Engineer: The target is the bacterial small ribosomal subunit protein uS17, which binds ribosomal RNA. Its sequence is: MAETTSSTADSTRARRKTRQGVVVSDKMDKTVTIALVRRYAHPVYGKQVTRTKKVKARNSEGEQAAKAGDTVRIMETRPLAKTVRWRVTAIVERAK
The binder is a 64-residue minibinder, and the first working design is: DSEDELDELIEEFIIAHIAFYKYLKEAEAAGLLTAEQVKELKELQMKKFEEFRKRVEELEAAAQ

The two are predicted to dock like this:
């Protein structure tokens, strides 16, 4: 019975948060700025509340590098710099 | 409260931007758009994206 849980154990160990957002700046070397969108219903007003947050993520290299306008998936990682706590893991959609 | 308005503008644009590219991908796969039409629409959306970034900068400067 214990051997049937390896897939589940991998999911538990890979609990780093992932987010989807749009690259709003690719001016920095190896780093992109991502706009993240979060939505929740406001408990008092009842309307949908959305928040944006800009985060910095370590970019991929070469042809896989994300560029401004691209939709990307990022994953939380150990601090790579004072302000860089994410890395780009996939380009969901190229803008060009 | 002006920060909330700016946040909403950014969120609305980013959500629409993502949805537009998703639609283009799906429409091309379904044969509703050709690759050339998709390319042209992507160029138009990138122009809107750059105008959006300019507008955000203007609003941030105005809110100083």
């Amino acid at each position: 019975m214990a051997e049937t849980t390896s897939s589940t154990a991998d999911s538990t160990r890979a609990r780093r948060k992932t987010r989807q957002g749009v690259v709003v700046s690719d001016k920095m070397d190896k780093t992109v700025t991502i706009a993240l969108v979060r939505r929740y219903a406001h408990p008092v007003y009842g309307k949908q509340v959305t928040r944006t947050k800009k985060v910095k993520a370590r970019n991929s290299e070469g042809e896989q590098a994300a560029k401004a306008g691209d939709t990307v998936r990022i994953m939380e990682t150990r601090p790579l710099a004072k302000t860089v706590r994410w890395r780009v893991t996939a380009i969901v959609e190229r803008a060009k | 409260d002006s920060e909330d308005e700016l946040d909403e503008l950014i969120e609305e644009f980013i959500i629409a931007h993502i949805a537009f590219y998703k639609y283009l991908k799906e429409a091309e796969a379904a044969g509703l758009l050709t690759a050339e039409q998709v390319k042209e629409l992507k160029e138009l959306q990138m122009k809107k994206f750059e105008e959006f970034r300019k507008r955000v900068e203007e609003l941030e400067a105005a809110a100083q």
What does the site look like?

Analyst: Mostly strand surface. Val22, Val24, Ala35 and Val37 form a greasy patch, with Thr50, Arg51, Thr52 and Lys54 along one side. Gly69 and Ala68 lie near another edge, and Glu93, Arg94, Ala95 and Lys96 form a charged end. Two binder helices cover it. Helix 1 brings Ile10, Glu11, Ile14, Ile15, His17, Ile18 and Tyr21; helix 2 brings Lys42, Met46, Phe49 and Arg53. The structures are computed, and the rankings come from predicted interface scores, not measured affinities, so whether any design really binds is unknown.

Engineer: The first variant makes four edits: glutamate 11 to valine, tyrosine 21 to methionine, lysine 25 to arginine and alanine 63 to methionine. Glu11 hydrogen-bonds to the target's Thr50 and also touches Thr52. Tyr21 lies on Glu93 and Ala95 and hydrogen-bonds to Ala95's backbone. Lys25 has only marginal contact, and Ala63 none that is steady. What happens?

Analyst: It scores below the working design, which stays. Val11 covers Thr50, Arg51 and Thr52, and Arg25 forms a salt bridge with Glu93. Met21 still touches Glu93 and Ala95 but has no hydroxyl to keep the backbone hydrogen bond, a plausible cost. The four edits can't be separated.

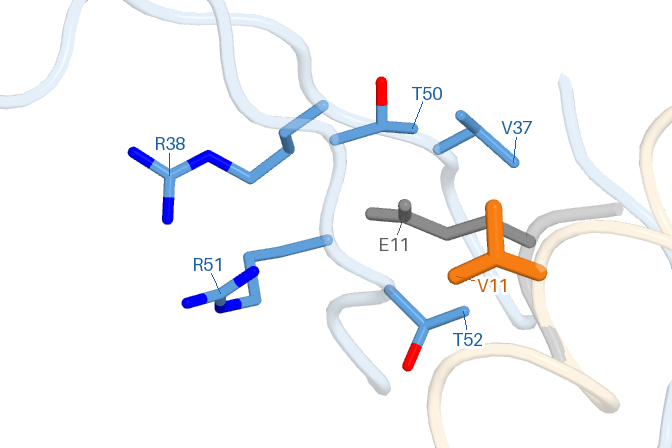
Glutamate 11 to valine, with the old side chain gray, the new one orange and the target's Val37, Arg38, Thr50, Arg51 and Thr52 blue. Here and below, any dashes link polar atoms that lie close in one sampled model; the text counts only contacts that most of the models share.

Engineer: Next, from the same design: isoleucine 10 to glutamate, glutamate 11 to aspartate, isoleucine 14 to valine and phenylalanine 49 to methionine. Ile10 sits on Thr52, Ile14 on Val22, Ala35 and Val37, and Phe49 on Val24, Ala68 and Gly69. Glu11 is still at Thr50 and Thr52.

Analyst: This variant also scores below, and nothing carries over. It does gain charge pairs, Glu10 with Lys54 and Asp11 with Arg51. But Val14 no longer reaches Val37, nor does the unedited Ile15, and Met49 loses Val24. Smaller greasy side chains may cover the patch less well than the new salt bridges repay.

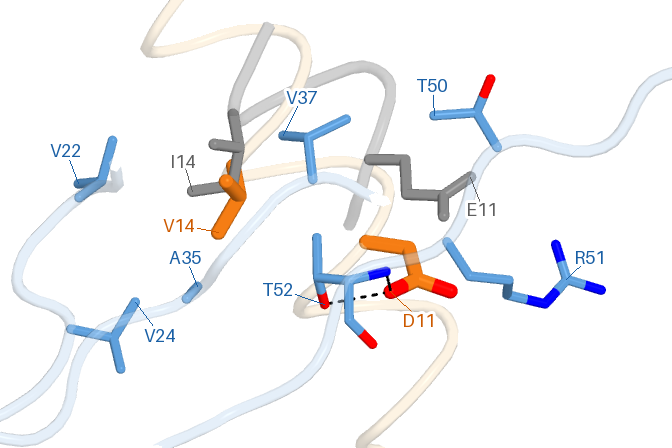
Isoleucine 14 to valine and glutamate 11 to aspartate, near Val22, Val24, Ala35, Val37, Thr50, Arg51 and Thr52.

Engineer: Now glutamate 11 to alanine, isoleucine 18 to leucine, lysine 42 to glutamate and glutamate 60 to tyrosine. Ile18 touches Val22, Lys42 lies along Ala95 and Lys96, and Glu60 is only marginally near Lys54.

Analyst: Far below the working design, which is unchanged. The prediction gives no reliable placement on the target, so there are no new contacts to read. One possible contributor is Ala11, too short to replace glutamate's reach to Thr50.

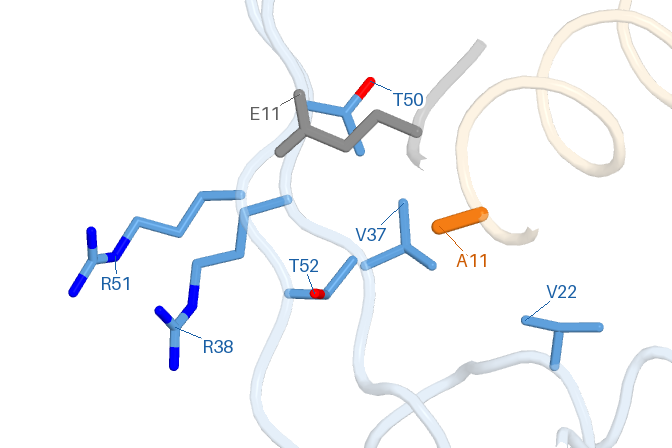
Glutamate 11 to alanine, near Val22, Val37, Arg38, Thr50, Arg51 and Thr52.

Engineer: What about glutamate 11 to isoleucine, isoleucine 15 to methionine, isoleucine 18 to methionine and tyrosine 21 to methionine? Ile15 covers Val37; the other three have the contacts already described.

Analyst: The variant scores far below, so the working design stands. Again the binder can't be placed with confidence. The loss of Tyr21's aromatic ring and hydroxyl may contribute, but any of the four edits could be responsible.

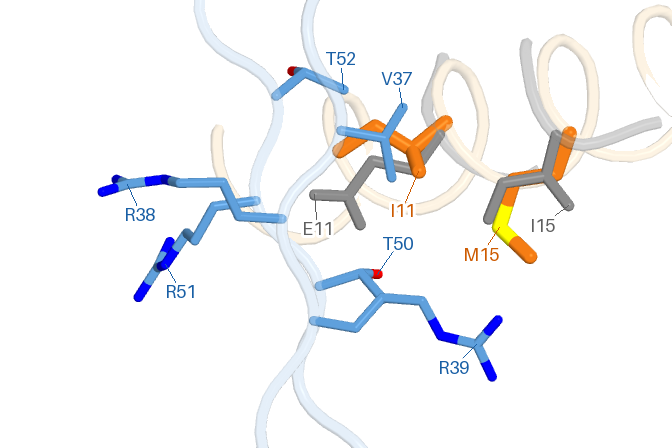
Glutamate 11 to isoleucine and isoleucine 15 to methionine, the variant laid onto the earlier design's pose, with Val37, Arg38, Arg39, Thr50, Arg51 and Thr52.

Engineer: Then aspartate 4 to arginine, glutamate 11 to leucine, tyrosine 21 to serine and lysine 42 to arginine. Asp4 has no steady contact with the target. Glu11, Tyr21 and Lys42 are as before.

Analyst: Another large drop, and the working design is kept. No trustworthy pose comes out. Serine is much smaller than tyrosine and probably can't cover Glu93 and Ala95, though that remains one suspect among four.

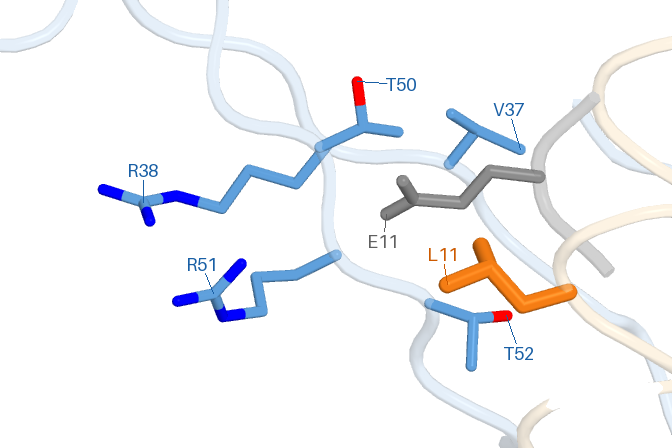
Glutamate 11 to leucine, near Val37, Arg38, Thr50, Arg51 and Thr52.

Engineer: The next variant has glutamate 11 to arginine, isoleucine 18 to glutamine, lysine 42 to asparagine and glutamate 60 to tyrosine. The old residues touch Thr50 and Thr52, Val22, Ala95 and Lys96, and, marginally, Lys54.

Analyst: It scores far below, and none of the edits is kept. The complex isn't resolved well enough to list contacts. Arg11 would bring positive charge close to the target's Arg51, which may repel it.

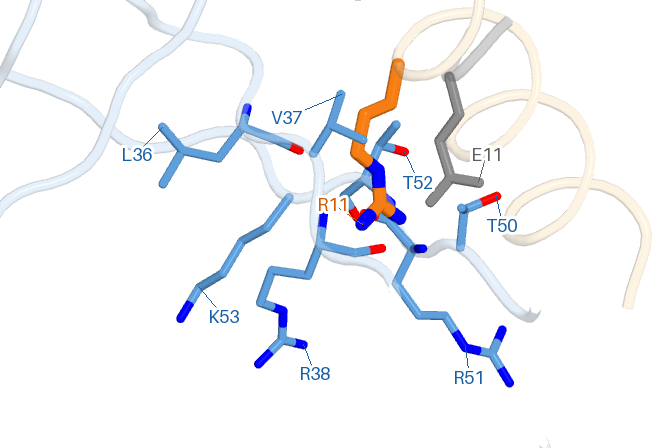
Glutamate 11 to arginine, the variant laid onto the earlier design's pose, with Leu36, Val37, Arg38, Thr50, Arg51, Thr52 and Lys53.

Engineer: Now aspartate 7 to glutamate, isoleucine 10 to methionine, isoleucine 18 to methionine and lysine 25 to arginine. Asp7 just grazes Arg51 and Thr52, Ile10 touches Thr52, Ile18 touches Val22, and Lys25 is marginal at Val92 and Glu93.

Analyst: This one scores above the working design and replaces it, with all four edits carried forward. Met10 extends to Lys54, Met18 to Gln20, and Arg25 forms a salt bridge with Glu93. Lys42 also gains a hydrogen bond to Arg94's backbone. The Arg25 charge pair is a likely contributor, but the edits share the credit.

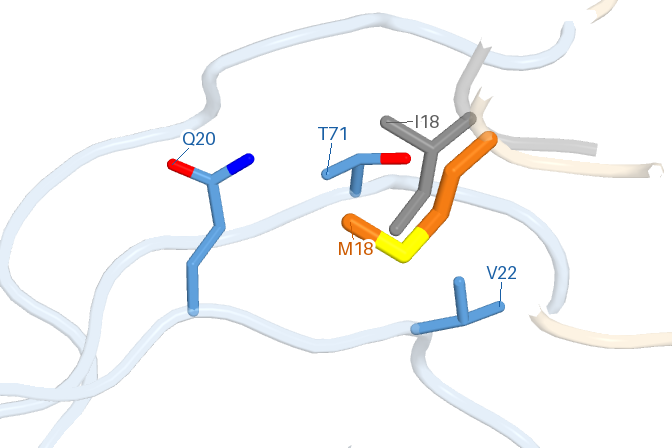
Isoleucine 18 to methionine, near Gln20, Val22 and Thr71.

Engineer: From that design: glutamate 7 to tryptophan, tyrosine 21 to methionine, arginine 25 to methionine and methionine 46 to valine. Glu7 is marginal at Arg51 and Thr52, Tyr21 holds Glu93 and Ala95, Arg25 pairs with Glu93, and Met46 lies on Ala95.

Analyst: The variant falls far below, leaving the working design in place, and its pose can't be trusted. Met25 can't form a salt bridge with Glu93, which may be part of the loss.

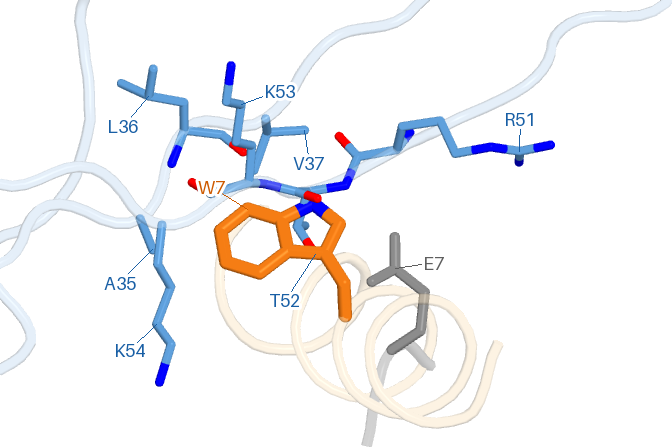
Glutamate 7 to tryptophan, the variant laid onto the earlier design's pose, with Ala35, Leu36, Val37, Arg51, Thr52, Lys53 and Lys54.

Engineer: Here is a single edit: glutamate 11 to valine. In the current working design Glu11 touches Thr50 but no longer hydrogen-bonds to it.

Analyst: It scores above, and Val11 joins the working design. The new side chain covers Thr50, Arg51 and Thr52, while Glu7 now reaches Arg51 and Met18 reaches Gly21. Met10 lets go of Lys54 and Phe49 of Val24. Because the edit stands alone, the predicted gain belongs to it in this background, probably because an uncharged, greasy side chain suits this spot better than a glutamate without a partner.

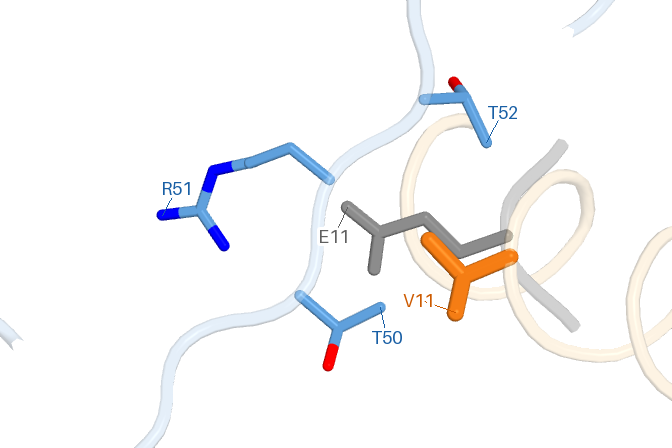
Glutamate 11 to valine, near Thr50, Arg51 and Thr52.

Engineer: Next come glutamate 7 to phenylalanine, methionine 10 to glutamine, methionine 46 to phenylalanine and phenylalanine 49 to tyrosine. Glu7 touches Arg51 and hydrogen-bonds to Thr52, Met10 sits on Thr52, Met46 on Ala95 and Lys96, and Phe49 on Ala68 and Gly69.

Analyst: Far below, so the four edits are dropped. The binder shifts on the target: Phe7 lands on Val24, Ala35 and Lys54, Gln10 on Val24, and Val11 leaves Thr50 and Arg51. Phe46 keeps its neighbors, and Tyr49 hydrogen-bonds to the backbones of Ala68 and Gly69. Phenylalanine can't replace Glu7's polar contacts, which may help explain the shift.

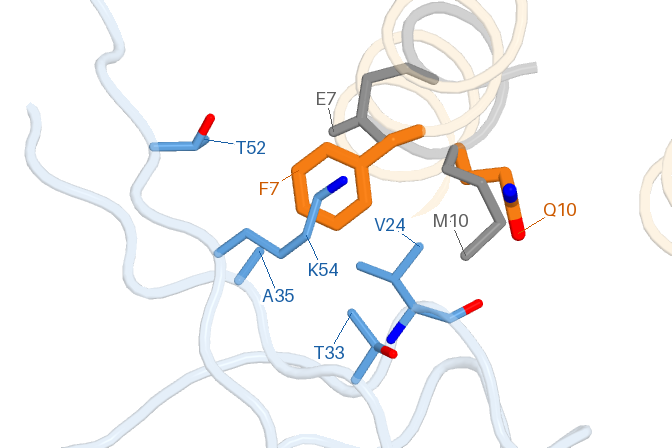
Glutamate 7 to phenylalanine and methionine 10 to glutamine, the old binder laid onto the new pose, with Val24, Thr33, Ala35, Thr52 and Lys54.

Engineer: How about glutamate 7 to glutamine, isoleucine 15 to valine, lysine 42 to arginine and arginine 53 to isoleucine? Ile15 touches Val37. Lys42 hydrogen-bonds to Arg94's backbone and lies on Ala95 and Lys96. Arg53 sits near the target's Lys27, a like charge.

Analyst: It scores level with the working design, which is retained. Gln7 keeps Glu7's contacts, Val15 stays on Val37, and Ile53 touches Val24. Arg42 pairs with Glu93 and hydrogen-bonds to the backbones of Arg94 and Lys96. These are mostly conservative swaps, which may be why little changes overall, though gains and losses could also cancel.

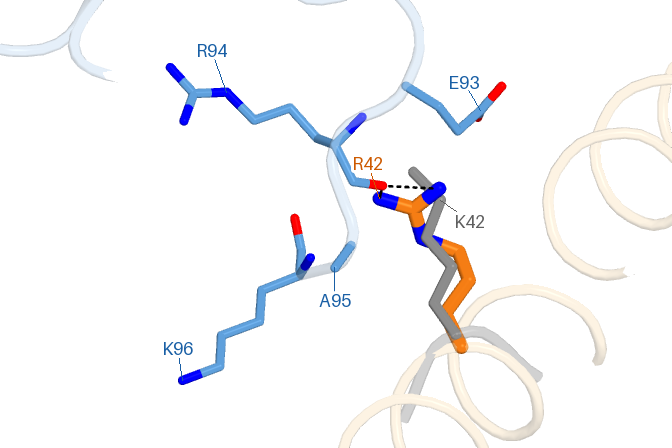
Lysine 42 to arginine, near Glu93, Arg94, Ala95 and Lys96.

Engineer: Then tyrosine 21 to phenylalanine, arginine 25 to histidine, lysine 42 to glycine and methionine 46 to phenylalanine. The old four all work at the charged end: Tyr21 and Arg25 at Glu93, Lys42 at Arg94's backbone, and Met46 on Ala95 and Lys96.

Analyst: A large drop, and the working design doesn't change. Phe21 keeps its packing but not the hydrogen bond to Ala95. His25 still hydrogen-bonds to Glu93, and Phe46 adds Gly69. Gly42, with no side chain, only grazes Ala95, so losing lysine's reach is a likely part of the cost.

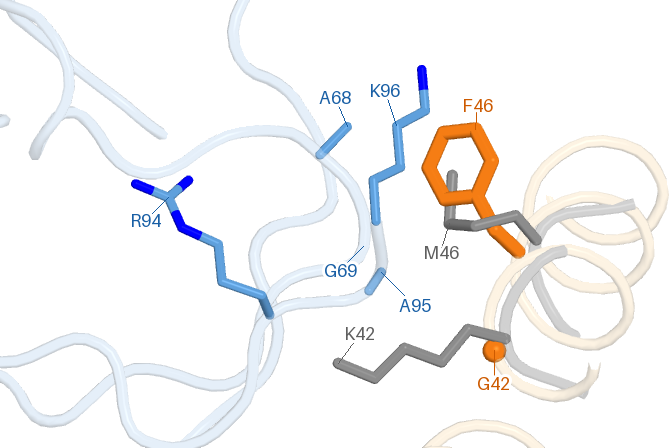
Methionine 46 to phenylalanine and lysine 42 to glycine, near Ala68, Gly69, Arg94, Ala95 and Lys96.

Engineer: Methionine 10 to glutamate, methionine 18 to phenylalanine, tyrosine 21 to leucine and phenylalanine 49 to threonine come together next. Met18 now touches Gly21, Val22 and Thr71; Met10, Tyr21 and Phe49 are as described.

Analyst: This variant scores far below and is set aside. No dependable pose emerges. Threonine is much smaller than phenylalanine and may leave Ala68 and Gly69 poorly covered, but the edits can't be told apart.

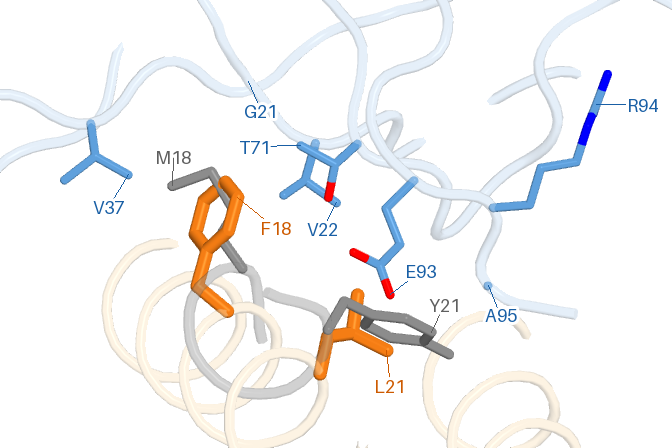
Methionine 18 to phenylalanine and tyrosine 21 to leucine, near Gly21, Val22, Val37, Thr71, Glu93, Arg94 and Ala95.

Engineer: Now glutamate 8 to arginine, isoleucine 15 to glutamine, glutamate 28 to leucine and leucine 44 to glutamate. Only Ile15 touches the target steadily, at Val37.

Analyst: It scores above, and all four edits enter the working design. Gln15 still covers Val37, and the other three new residues still have no steady contact with the target. The listed contacts don't explain the gain, and it can't be assigned to any one edit.

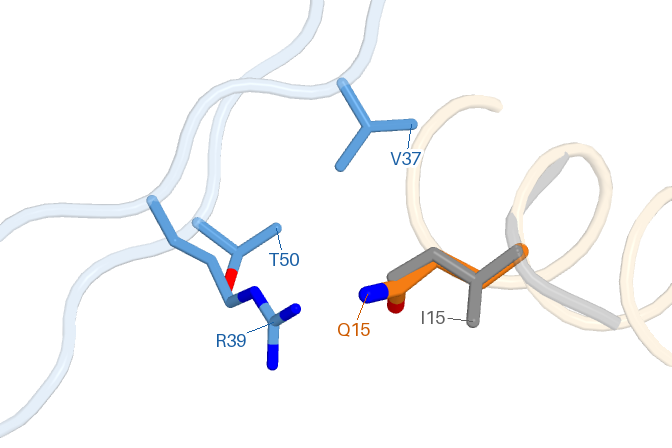
Isoleucine 15 to glutamine, near Val37, Arg39 and Thr50.

Engineer: On that design: histidine 17 to asparagine, methionine 18 to asparagine, lysine 42 to glutamate and phenylalanine 49 to serine. His17 touches Val22 and hydrogen-bonds to Gly69's backbone. The others keep their places at Gly21, Val22 and Thr71, at the charged end, and at Ala68 and Gly69.

Analyst: The score is far below, and the working design remains. The prediction offers no firm pose. Asn18 is shorter and more polar than methionine, a poor match for Val22, and this may be one cause of several.

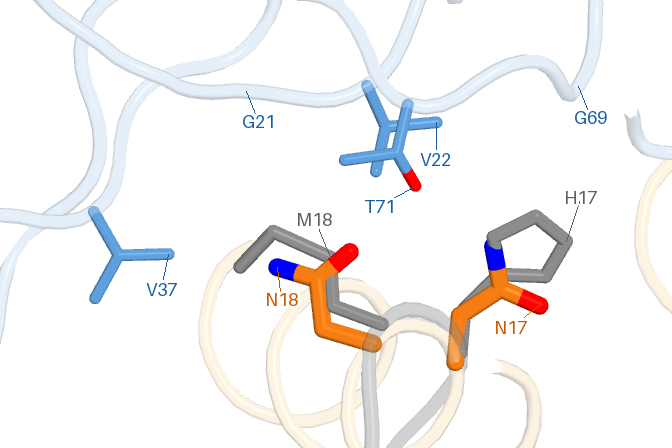
Methionine 18 to asparagine and histidine 17 to asparagine, the variant laid onto the earlier design's pose, with Gly21, Val22, Val37, Gly69 and Thr71.

Engineer: What of glutamate 7 to lysine, arginine 25 to lysine, lysine 42 to valine and methionine 46 to isoleucine? Glu7 touches Arg51 and hydrogen-bonds to Thr52's backbone, while Arg25, Lys42 and Met46 hold the charged end.

Analyst: Far below again, with no edit kept and no clear pose. Lys7 would put a positive charge beside Arg51 in place of a negative one, a likely but unproven contributor.

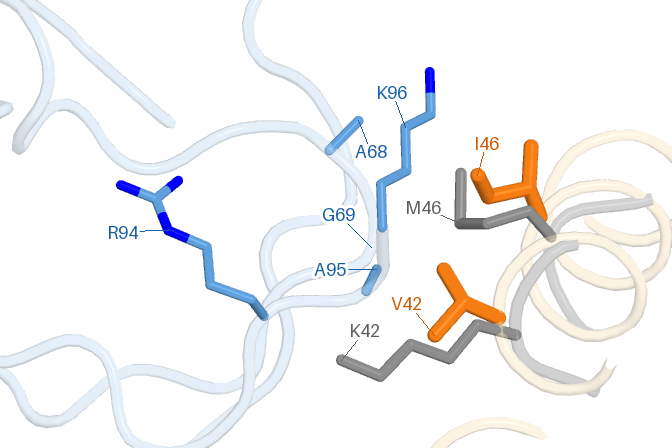
Methionine 46 to isoleucine and lysine 42 to valine, the variant laid onto the earlier design's pose, with Ala68, Gly69, Arg94, Ala95 and Lys96.

Engineer: Next, glutamate 7 to serine, phenylalanine 49 to lysine, valine 56 to leucine and glutamate 60 to arginine. Val56 is marginal at Lys54, and Glu60 now has a salt bridge with Lys54.

Analyst: The variant scores far below, and the working design holds. The pose is too uncertain to read. Arg60 would face Lys54 with a like charge where there was a salt bridge, which may hurt.

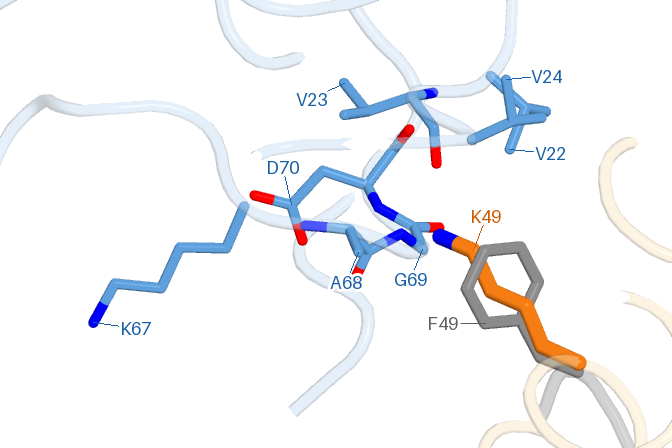
Phenylalanine 49 to lysine, the variant laid onto the earlier design's pose, with Val22, Val23, Val24, Lys67, Ala68, Gly69 and Asp70.

Engineer: And valine 11 to tyrosine, histidine 17 to leucine, lysine 22 to arginine and lysine 42 to tyrosine? Val11 covers Thr50, Arg51 and Thr52, Lys22 barely meets Glu93, and His17 and Lys42 are unchanged.

Analyst: It lands far below, so nothing moves forward, and no contacts can be read with confidence. Leu17 can't make histidine's hydrogen bond to Gly69, one plausible loss among the four edits.

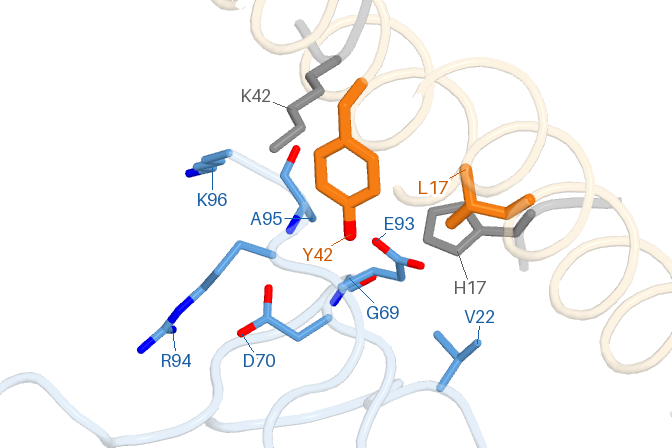
Lysine 42 to tyrosine and histidine 17 to leucine, the variant laid onto the earlier design's pose, with Val22, Gly69, Asp70, Glu93, Arg94, Ala95 and Lys96.

Engineer: One edit alone: lysine 42 to phenylalanine. Lys42 hydrogen-bonds to Arg94's backbone and lies on Ala95 and Lys96.

Analyst: This single edit scores far below, and Lys42 stays. The confident pose is lost, so the drop traces to this position. Phenylalanine has neither the charge nor the hydrogen-bonding group of lysine, the likeliest reason.

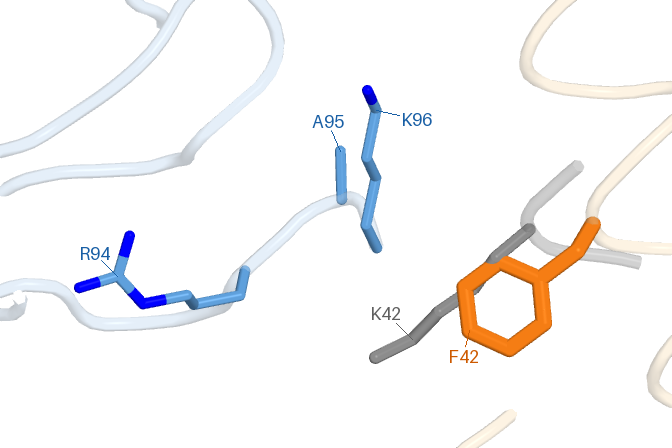
Lysine 42 to phenylalanine, near Arg94, Ala95 and Lys96.

Engineer: Which design is best overall?

Analyst: The one carrying the edits from the three variants that score above. It ranks far above the starting design, with a confident predicted interface: DSEDELERLMVEFIQAHMAFYKYLREALAAGLLTAEQVKELKEEQMKKFEEFRKRVEELEAAAQ

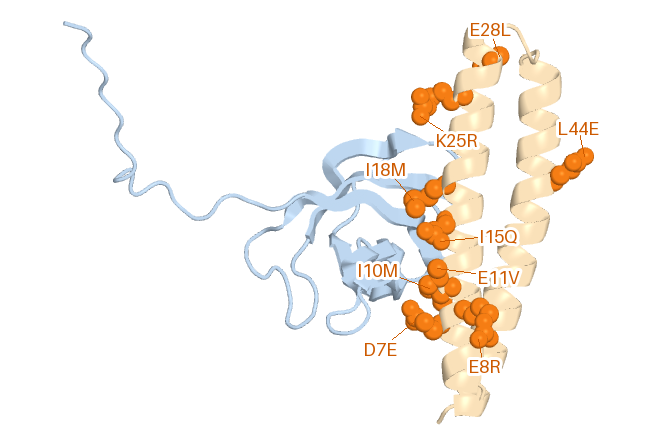
The whole final complex, target pale blue and binder pale orange, with side chains that differ from the start as orange spheres.

Engineer: So what does this target want from a binder?

Analyst: The predictions favor a greasy center with polar anchors around it. The clearest lessons come from single edits. Position 11 favors valine over glutamate against Thr50, Arg51 and Thr52, and position 42 needs more than an aromatic ring. Lysine serves there, and arginine appears in a variant that scores level, though also in one that falls far below.

The rest is less certain, because those edits came in groups. At the charged end, keep Tyr21 for Glu93 and Ala95, and Arg25 for its salt bridge with Glu93. Met46 and Phe49 cover Ala95, Lys96, Ala68 and Gly69, and every variant that replaces either one scores lower. In the center, Ile14 and Met18 suit the valines, and His17 adds a hydrogen bond to Gly69. Position 15 is tolerant: valine and glutamine both keep Val37 covered.

Near Arg51 and Lys54, favor Glu7 and Glu60, and avoid positive charge. Avoid small or polar replacements for the large side chains at 18, 21 and 49. New salt bridges don't guarantee a better score if the greasy contacts shrink.